# Shaping an antibody Fv against a Campylobacter ArsR family regulator

The target, an ArsR family transcriptional regulator from Campylobacter: MIAETSINGYIASADKHEIQKTKIMKALFKYPNGASRHMLSEETGLPTATVSARVNSLVFLGRIKERGKDKCPITGVTVKWCFFNENHSMNESIIKSEKEPSDD

The starting Fv: VH: EVQLVESGGGLVQPGGSLRLSCVASGFTFSDDYMNWVRQAPGKGLEWLSYINEAGTVKYYADSVKGRFTISRDNAKNSMYLQMNSLRAEDTAVYYCVREDWEFINGLPHLRFGSWGQGTLVTVSS VL: DIVMTQSPLSLPVTPGEPASISCRSSQSLLRNGYNYLDWYLQKPGQSPQLLIYLASNRASGVPDRFSGSGSGTDFTLKISRVEAEDVGVYYCMQSSNGATFGQGTRLEIK

Predicted complex (target, then binder):
Amino acid sequence: MIAETSINGYIASADKHEIQKTKIMKALFKYPNGASRHMLSEETGLPTATVSARVNSLVFLGRIKERGKDKCPITGVTVKWCFFNENHSMNESIIKSEKEPSDD
Amino acid sequence: EVQLVESGGGLVQPGGSLRLSCVASGFTFSDDYMNWVRQAPGKGLEWLSYINEAGTVKYYADSVKGRFTISRDNAKNSMYLQMNSLRAEDTAVYYCVREDWEFINGLPHLRFGSWGQGTLVTVSS
Amino acid sequence: DIVMTQSPLSLPVTPGEPASISCRSSQSLLRNGYNYLDWYLQKPGQSPQLLIYLASNRASGVPDRFSGSGSGTDFTLKISRVEAEDVGVYYCMQSSNGATFGQGTRLEIK
């Protein structure tokens, strides 16, 4: 039955995406001054397309923010850089009222 | 039970080479960053190198960059340190160290939670 | 190139009395709302073991007589009542940018 295989594939895919996000967050920790998607791809061993999809999800969830443009040391192309979103780790309303606004 | 067992230490002359090994068990070795840390006799701890899960990204302290090479073989649950052009100041106990991670509010926090017992390298004429 | 400086380097203590060890970093260790400062104990003849992570969190199995505090550049490890098994060398380590250990503080029973 195709439906049962699809459900198992979906569940496996969801677990796979969480594992990939975890790898990216660990990799980003190694770069206190931020990292490009290609740097994260090299650090995690994940394909760049995979890293881009997971980073987009992490940005949507508010765990990563993107800012600035600077030359990627791997590709030489000027790209946006990824950083941890420092406002995500606690109650966001309390944190925002006590901290300087992050950049846009 | 997490276990890390170093081997390959010994006596070597200045300018010589040694290869250290670390065999891991009790966890999924391929999921973790691994590190080398050393301690000269009667001295403090010095971080030397890390390697990512896949073995494709490596970082070194300035004191060993260009002379030491970290590597891993995930099929054998093993990490290695190739030490070339050894100097007297490289005399130390060398520790294999597993990175232990905790996620608090979605943010990763690195700890050096598991250490081997160390292997002694003596560089002397 | 964050420099970690511990004091004192030698700490003789009478059993049952408190002990306090200071660690200072050359740069702030506050990152993402957390202080990336850990404390390790190396008992005689043993490898280091984690005591405190993120400045103030006790690792699993660490007695509550151990406590960590501080923020930014100045950190303290306290032992409320020193026991014989607490003998060894205590290291602070920063993990904000790479990993750097302090020089160590040798705690001894006098």

Binder residues carry H: or L: for the heavy or light chain, and unprefixed residues belong to the target. Numbering is sequential along each chain. Every structure here is predicted, and every effect rests on a computed assessment of the interface rather than a measurement.

The site is largely helical. Target Phe29 is surrounded by H:Trp101, H:Leu110, L:Arg31 and L:Tyr36, while neighbouring Lys30 forms a salt bridge with H:Glu99. On one flank, H:Tyr33 and H:Tyr50 hydrogen bond to Glu43. On the other, CDR-H3 and CDR-L1 reach Phe84, on a strand. Each round modifies the current lead, initially the starting Fv.

## Round 1: H:R111Y, H:F112M and L:S96A

H:Arg111 and H:Phe112, in CDR-H3, make no steady target contact, and L:Ser96, in CDR-L3, only grazes Pro32. The combined change is predicted to hurt binding badly, and no reliable pose emerges. Lost contacts explain little here, though these residues may support the shape of their loops.

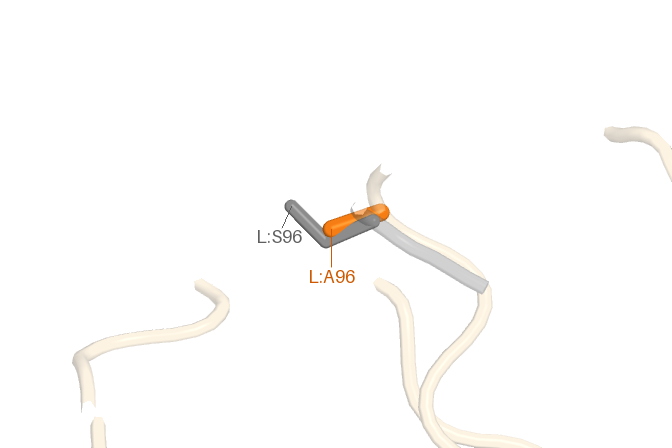
L:S96A overlaid on the earlier pose, with no target residue close enough to draw; close-ups show old side chains in gray, new ones in orange and target residues in blue. Dashes in these pictures mark polar contacts in a single prediction; the text follows the consensus of the predictions, so the two can differ.

## Round 2: H:Y59Q and H:N105T

H:Tyr59, in CDR-H2, brushes Tyr31, and H:Asn105, in CDR-H3, rests against Ser89. The mutant is expected to bind far less avidly than the current lead. Its placement is uncertain. Losing an aromatic ring or adding a β-branched residue to the loop could each be responsible.

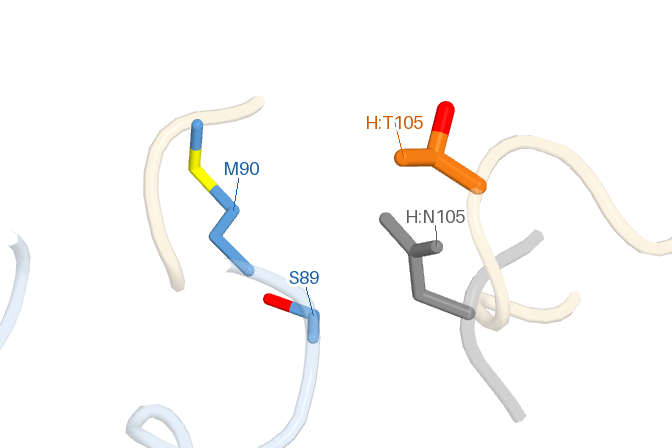
H:N105T overlaid on the earlier pose, beside target Ser89 and Met90.

## Round 3: L:S95N

L:Ser95, in CDR-L3, lies just within reach of Phe29. When it becomes asparagine, modelled contact with the target weakens sharply, leaving no dependable pose. So faint a contact cannot explain this, but the position may have room only for a small residue.

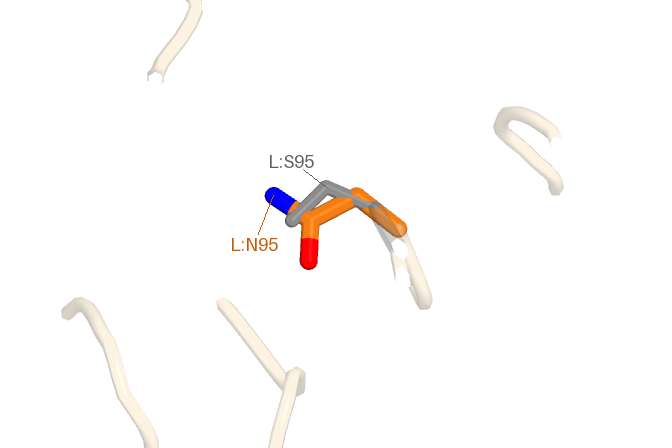
L:S95N overlaid on the earlier pose, with no target residue near enough to show.

## Round 4: H:Y59F, H:N105Q and L:Y36L

H:Tyr59 skims Tyr31, H:Asn105 meets Ser89, and L:Tyr36, in CDR-L1, packs against Phe29. These swaps together are predicted to hurt binding severely, and the complex cannot be placed with confidence. The first two are conservative, making the lost ring beside Phe29 a plausible cause, but none is tested alone.

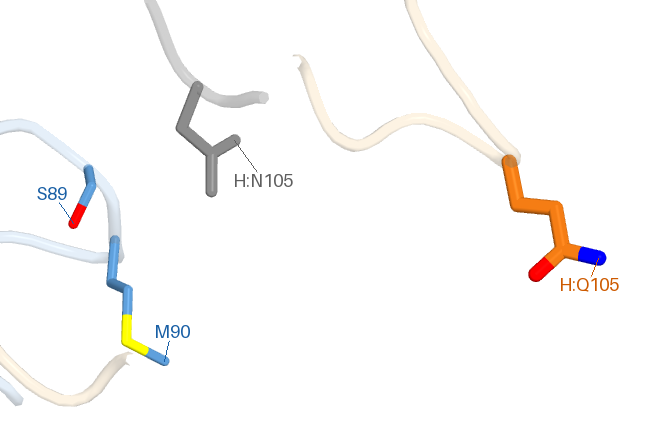
H:N105Q overlaid on the earlier pose, near target Ser89 and Met90.

## Round 5: H:L107I and L:Y36R

H:Leu107, in CDR-H3, lies against Phe84, and L:Tyr36 against Phe29. This mutant is predicted to bind more avidly, and it becomes the current lead with both swaps.

L:Arg36 keeps the contact with Phe29, while H:Ile107 has no steady partner in this model. Arginine's flat, charged tip can interact favorably with an aromatic ring, which may suit this position. The contacts show no obvious gain, however, and credit belongs to the pair.

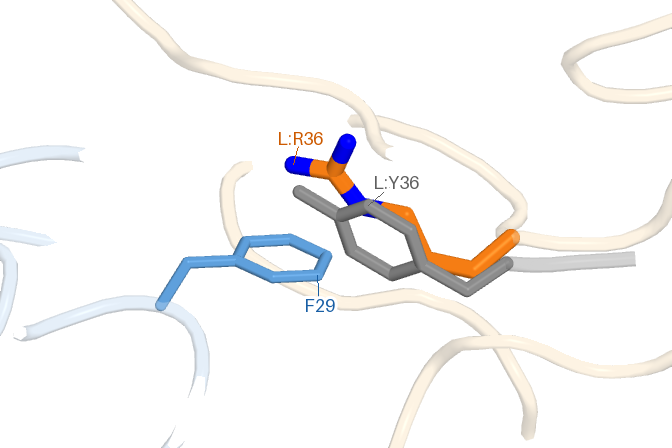
L:Y36R beside target Phe29.

## Round 6: H:L110Y

H:Leu110 supplies CDR-H3 packing against Phe29. With tyrosine there, predicted contact with the target weakens greatly, and no clear pose remains. A larger, rigid ring probably crowds a space that leucine already fills.

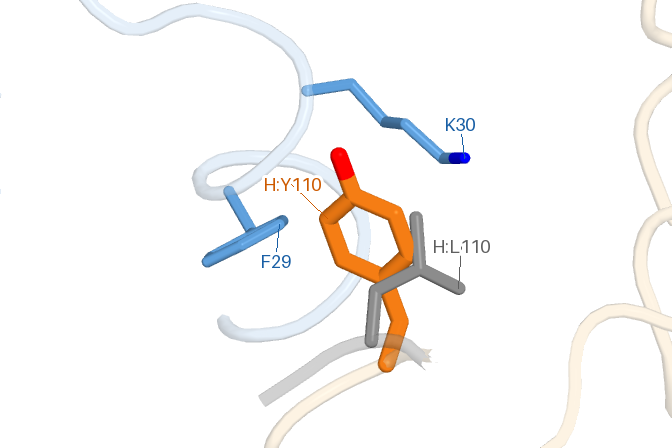
H:L110Y overlaid on the earlier pose, with target Phe29 and Lys30.

## Round 7: H:Y33E, H:G106A and L:R36L

H:Tyr33, in CDR-H1, packs on Lys30 and Glu43 and hydrogen bonds to the latter. In the current lead, the backbone of H:Gly106 bonds to Arg63, and L:Arg36 touches Phe29. The triple change is computed to hurt binding heavily, with no trustworthy pose.

Each swap carries a risk. Glutamate could repel Glu43, alanine restricts the backbone more than glycine, and leucine lacks arginine's reach.

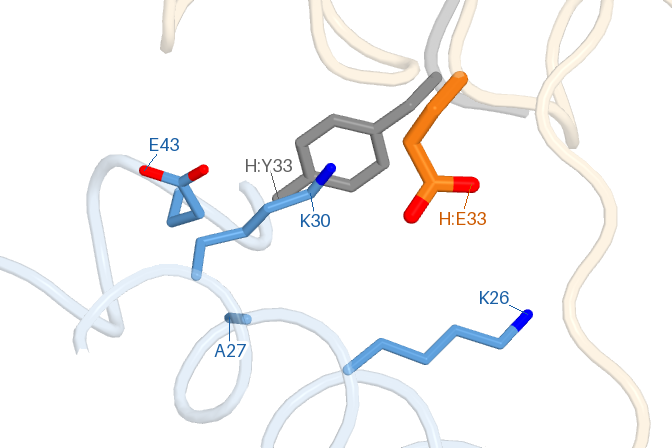
H:Y33E overlaid on the earlier pose, among target Lys26, Ala27, Lys30 and Glu43.

## Round 8: H:Y50L

H:Tyr50, in CDR-H2, lies against Lys30. The leucine mutant is expected to bind much less avidly, and its orientation is unresolved. Lysine probably benefits from an aromatic face beside it. Leucine also lacks the hydroxyl that reaches Glu43 in the starting model.

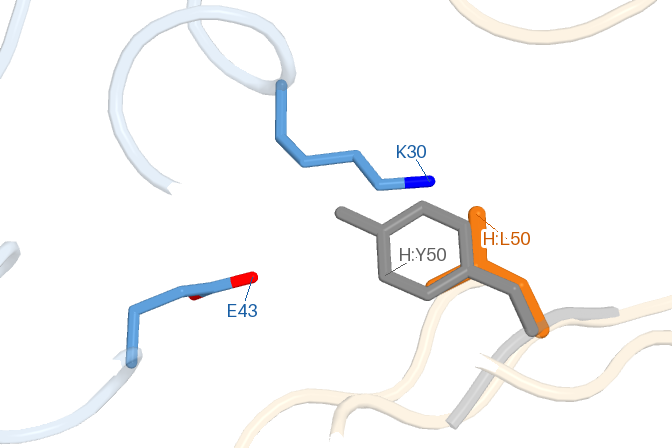
H:Y50L overlaid on the earlier pose, with target Lys30 and Glu43.

## Round 9: H:W101F

H:Trp101, in CDR-H3, spans Lys26, Phe29 and Lys30. When phenylalanine replaces it, modelled contact weakens drastically and the pose becomes unreliable. Aromatic character alone seems insufficient, perhaps because one ring cannot cover all three residues.

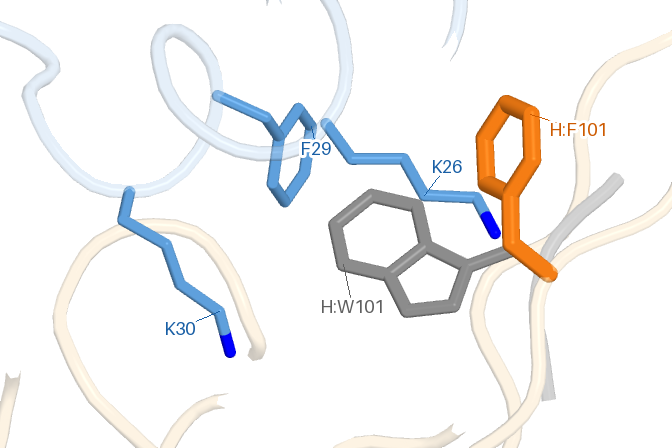
H:W101F overlaid on the earlier pose, facing target Lys26, Phe29 and Lys30.

## Round 10: H:W101D and L:N97M

H:Trp101 covers Phe29 and the two lysines, while L:Asn97, in CDR-L3, packs on Pro32. The change is predicted to hurt binding greatly, and yields no convincing complex. Aspartate complements lysine in charge but gives up most of the packing surface. The methionine's share of the loss is unknown.

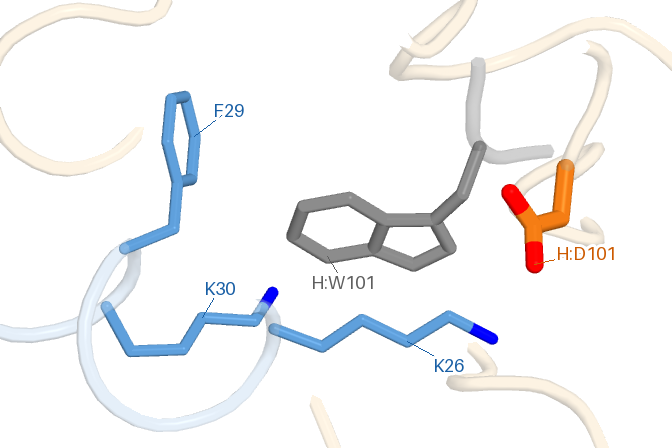
H:W101D overlaid on the earlier pose, near target Lys26, Phe29 and Lys30.

## Round 11: H:W101L

This swap puts an aliphatic side chain where H:Trp101 meets Lys26, Phe29 and Lys30. The mutant is predicted to bind far less avidly, without a settled pose. The phenylalanine, aspartate and leucine results all fit a need for tryptophan's broad, flat surface.

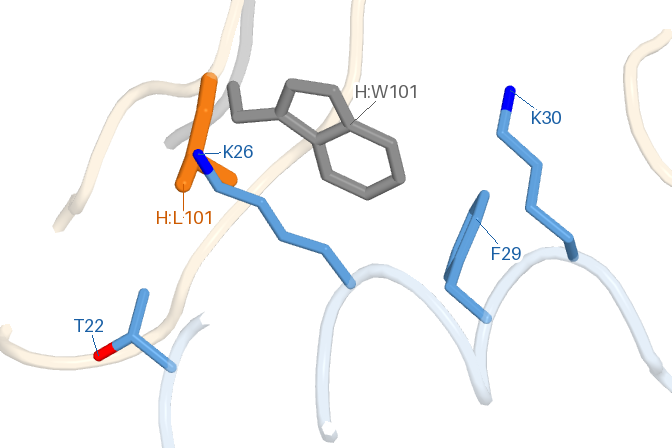
H:W101L overlaid on the earlier pose, with target Thr22, Lys26, Phe29 and Lys30.

## Round 12: L:S95W

L:Ser95 makes only glancing contact with Phe29. When tryptophan is introduced, contact with the target is expected to weaken steeply, and no credible arrangement appears. Asparagine and tryptophan differ chemically but both exceed serine in size, which suggests limited space.

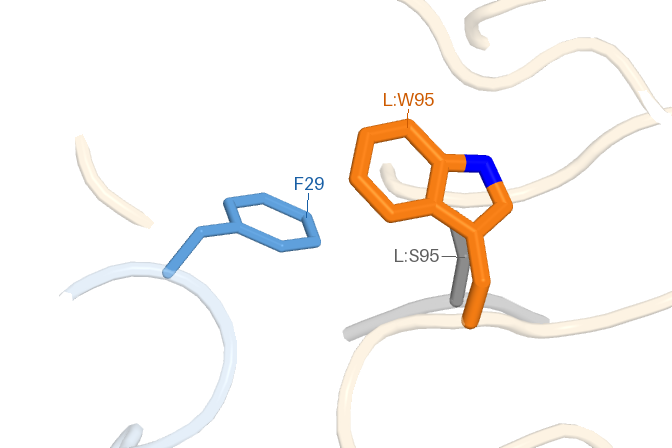
L:S95W overlaid on the earlier pose, next to target Phe29.

## Round 13: L:R36M and L:S96A

L:Arg36 packs against Phe29, and L:Ser96 sits at the edge of Pro32. The change is predicted to hurt binding substantially, leaving the pose in doubt. Methionine, like leucine, lacks the flat group that tyrosine and arginine share. Yet L:S96A also appears in round 1, so either swap could be the cause.

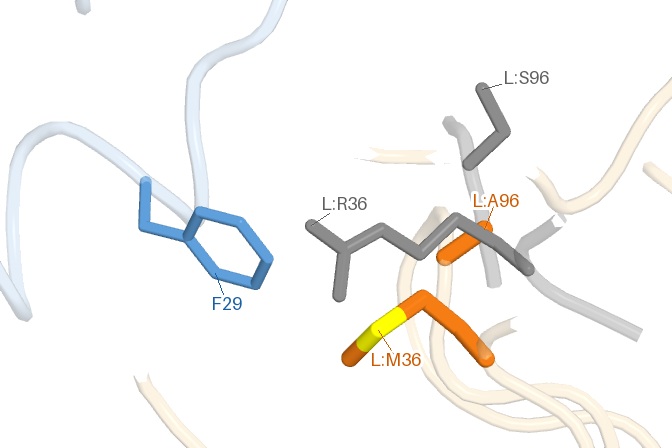
L:R36M and L:S96A, with target Phe29.

## Round 14: H:Y33K

H:Tyr33 packs on both Lys30 and Glu43 and hydrogen bonds to the glutamate. The lysine mutant is expected to bind much less avidly, and cannot be positioned reliably. Between oppositely charged target residues, either charge risks repulsion. A neutral ring with a hydroxyl plausibly serves both neighbours, which also fits round 7.

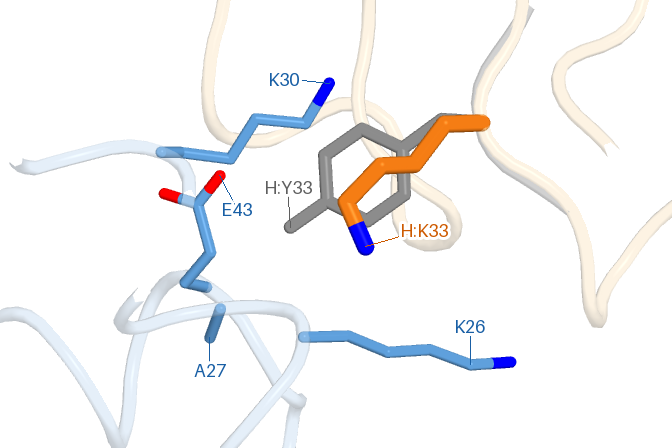
H:Y33K overlaid on the earlier pose, among target Lys26, Ala27, Lys30 and Glu43.

## Round 15: H:Y50S, H:L110F and L:N32R

H:Tyr50 contacts Lys30, H:Leu110 contacts Phe29, and L:Asn32, in CDR-L1, contacts Phe84. When all three are swapped, computed contact weakens severely and no firm pose results. The heavy-chain swaps echo the costly ring removal of round 8 and ring addition of round 6, so little can be inferred about L:Arg32.

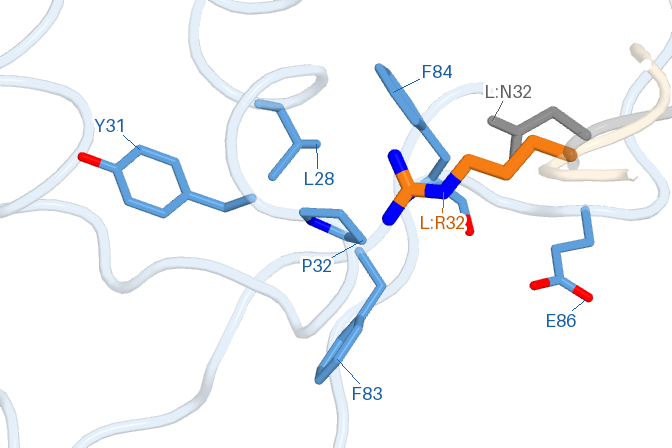
L:N32R overlaid on the earlier pose, near target Leu28, Tyr31, Pro32, Phe83, Phe84 and Glu86.

## Round 16: L:N32Y

L:Asn32 offers a small polar side chain to Phe84. The change to tyrosine is predicted to help binding, and it is carried into the current lead.

L:Tyr32 packs on Phe84 and Glu86 and hydrogen bonds to the Phe84 backbone. The added surface and bond apparently outweigh a loss elsewhere, that of the bond from H:Thr56 to the Glu42 backbone.

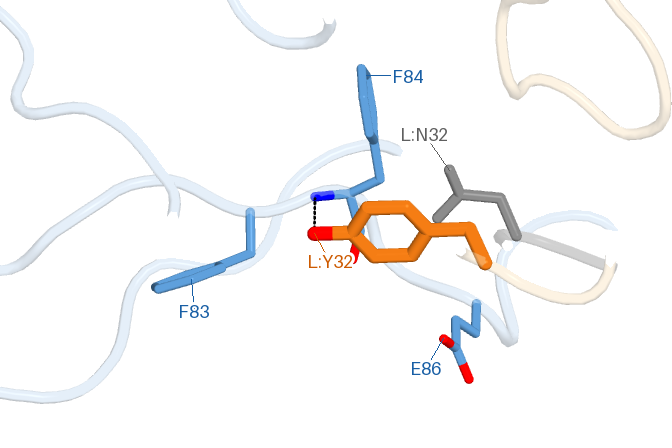
L:N32Y beside target Phe83, Phe84 and Glu86.

## Round 17: H:E53P, H:H109S and L:Y32W

H:Glu53, in CDR-H2, grazes Lys23, and H:His109, in CDR-H3, has no steady target partner. L:Tyr32 holds Phe84 and Glu86. The mutant is predicted to bind more avidly than the current lead, and all three swaps are kept.

The pose shifts. L:Trp32 gives up the hydrogen bond and the Glu86 contact to pack on Met25, Leu28, Phe29 and Phe84. H:Pro53 just brushes Glu43, and H:Ser109 still has no steady contact. H:Asn52 and H:Thr56 gain bonds to the Glu42 backbone, while H:Pro108 leaves Phe84. Filling a hydrophobic patch is an attractive explanation, but the tryptophan's effect is not isolated.

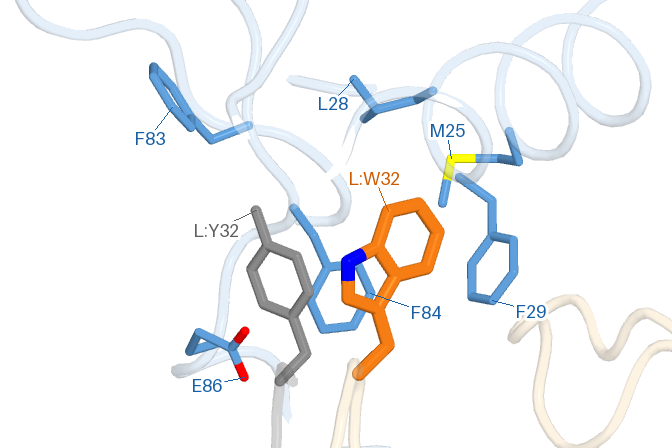
L:Y32W among target Met25, Leu28, Phe29, Phe83, Phe84 and Glu86.

## The resulting design

The best design overall comes from round 17: VH: EVQLVESGGGLVQPGGSLRLSCVASGFTFSDDYMNWVRQAPGKGLEWLSYINPAGTVKYYADSVKGRFTISRDNAKNSMYLQMNSLRAEDTAVYYCVREDWEFINGIPSLRFGSWGQGTLVTVSS VL: DIVMTQSPLSLPVTPGEPASISCRSSQSLLRWGYNRLDWYLQKPGQSPQLLIYLASNRASGVPDRFSGSGSGTDFTLKISRVEAEDVGVYYCMQSSNGATFGQGTRLEIK

It differs from the start by H:E53P, H:L107I, H:H109S, L:N32W and L:Y36R. Its predicted binding is far better than the starting Fv's, and its interface is modelled with confidence. In this pose H:Ile107 does reach Phe84, and H:Asn105 and L:Tyr34 pack on Met90.

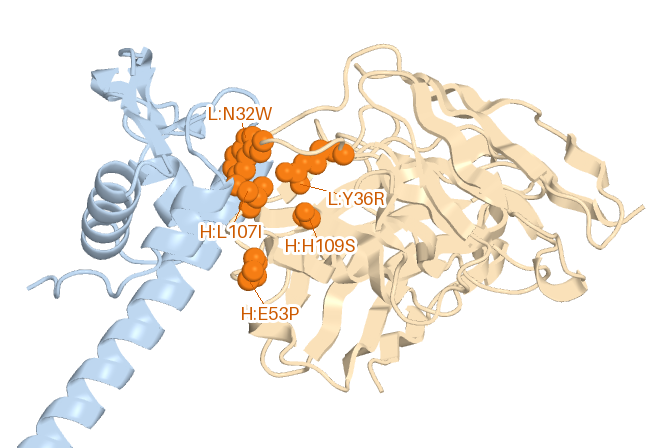
The whole final complex, with the target in pale blue, the binder in pale orange and side chains that differ from the start as orange spheres.

## What this target wants from a binder

The predictions favor close packing around Phe29, with tryptophan at H:101, leucine at H:110 and a side chain with a flat end at L:36, where the best design has arginine. At L:32 they favor a large aromatic residue: tyrosine helps on its own, and tryptophan, in combination, links Phe84 to Met25, Leu28 and Phe29.

Around Lys30 and Glu43, they favor tyrosines at H:33 and H:50, which combine packing with hydrogen bonding. The H:Glu99 salt bridge to Lys30 and the CDR-H2 bonds to the Glu42 and Glu43 backbone complete this flank, though those binder residues are never varied.

The modelled results argue against charge at H:33, smaller residues at H:50 or H:101, rings at H:110 and anything larger than serine at L:95. Aliphatic residues at L:36 also look unpromising, although they appear only alongside other swaps.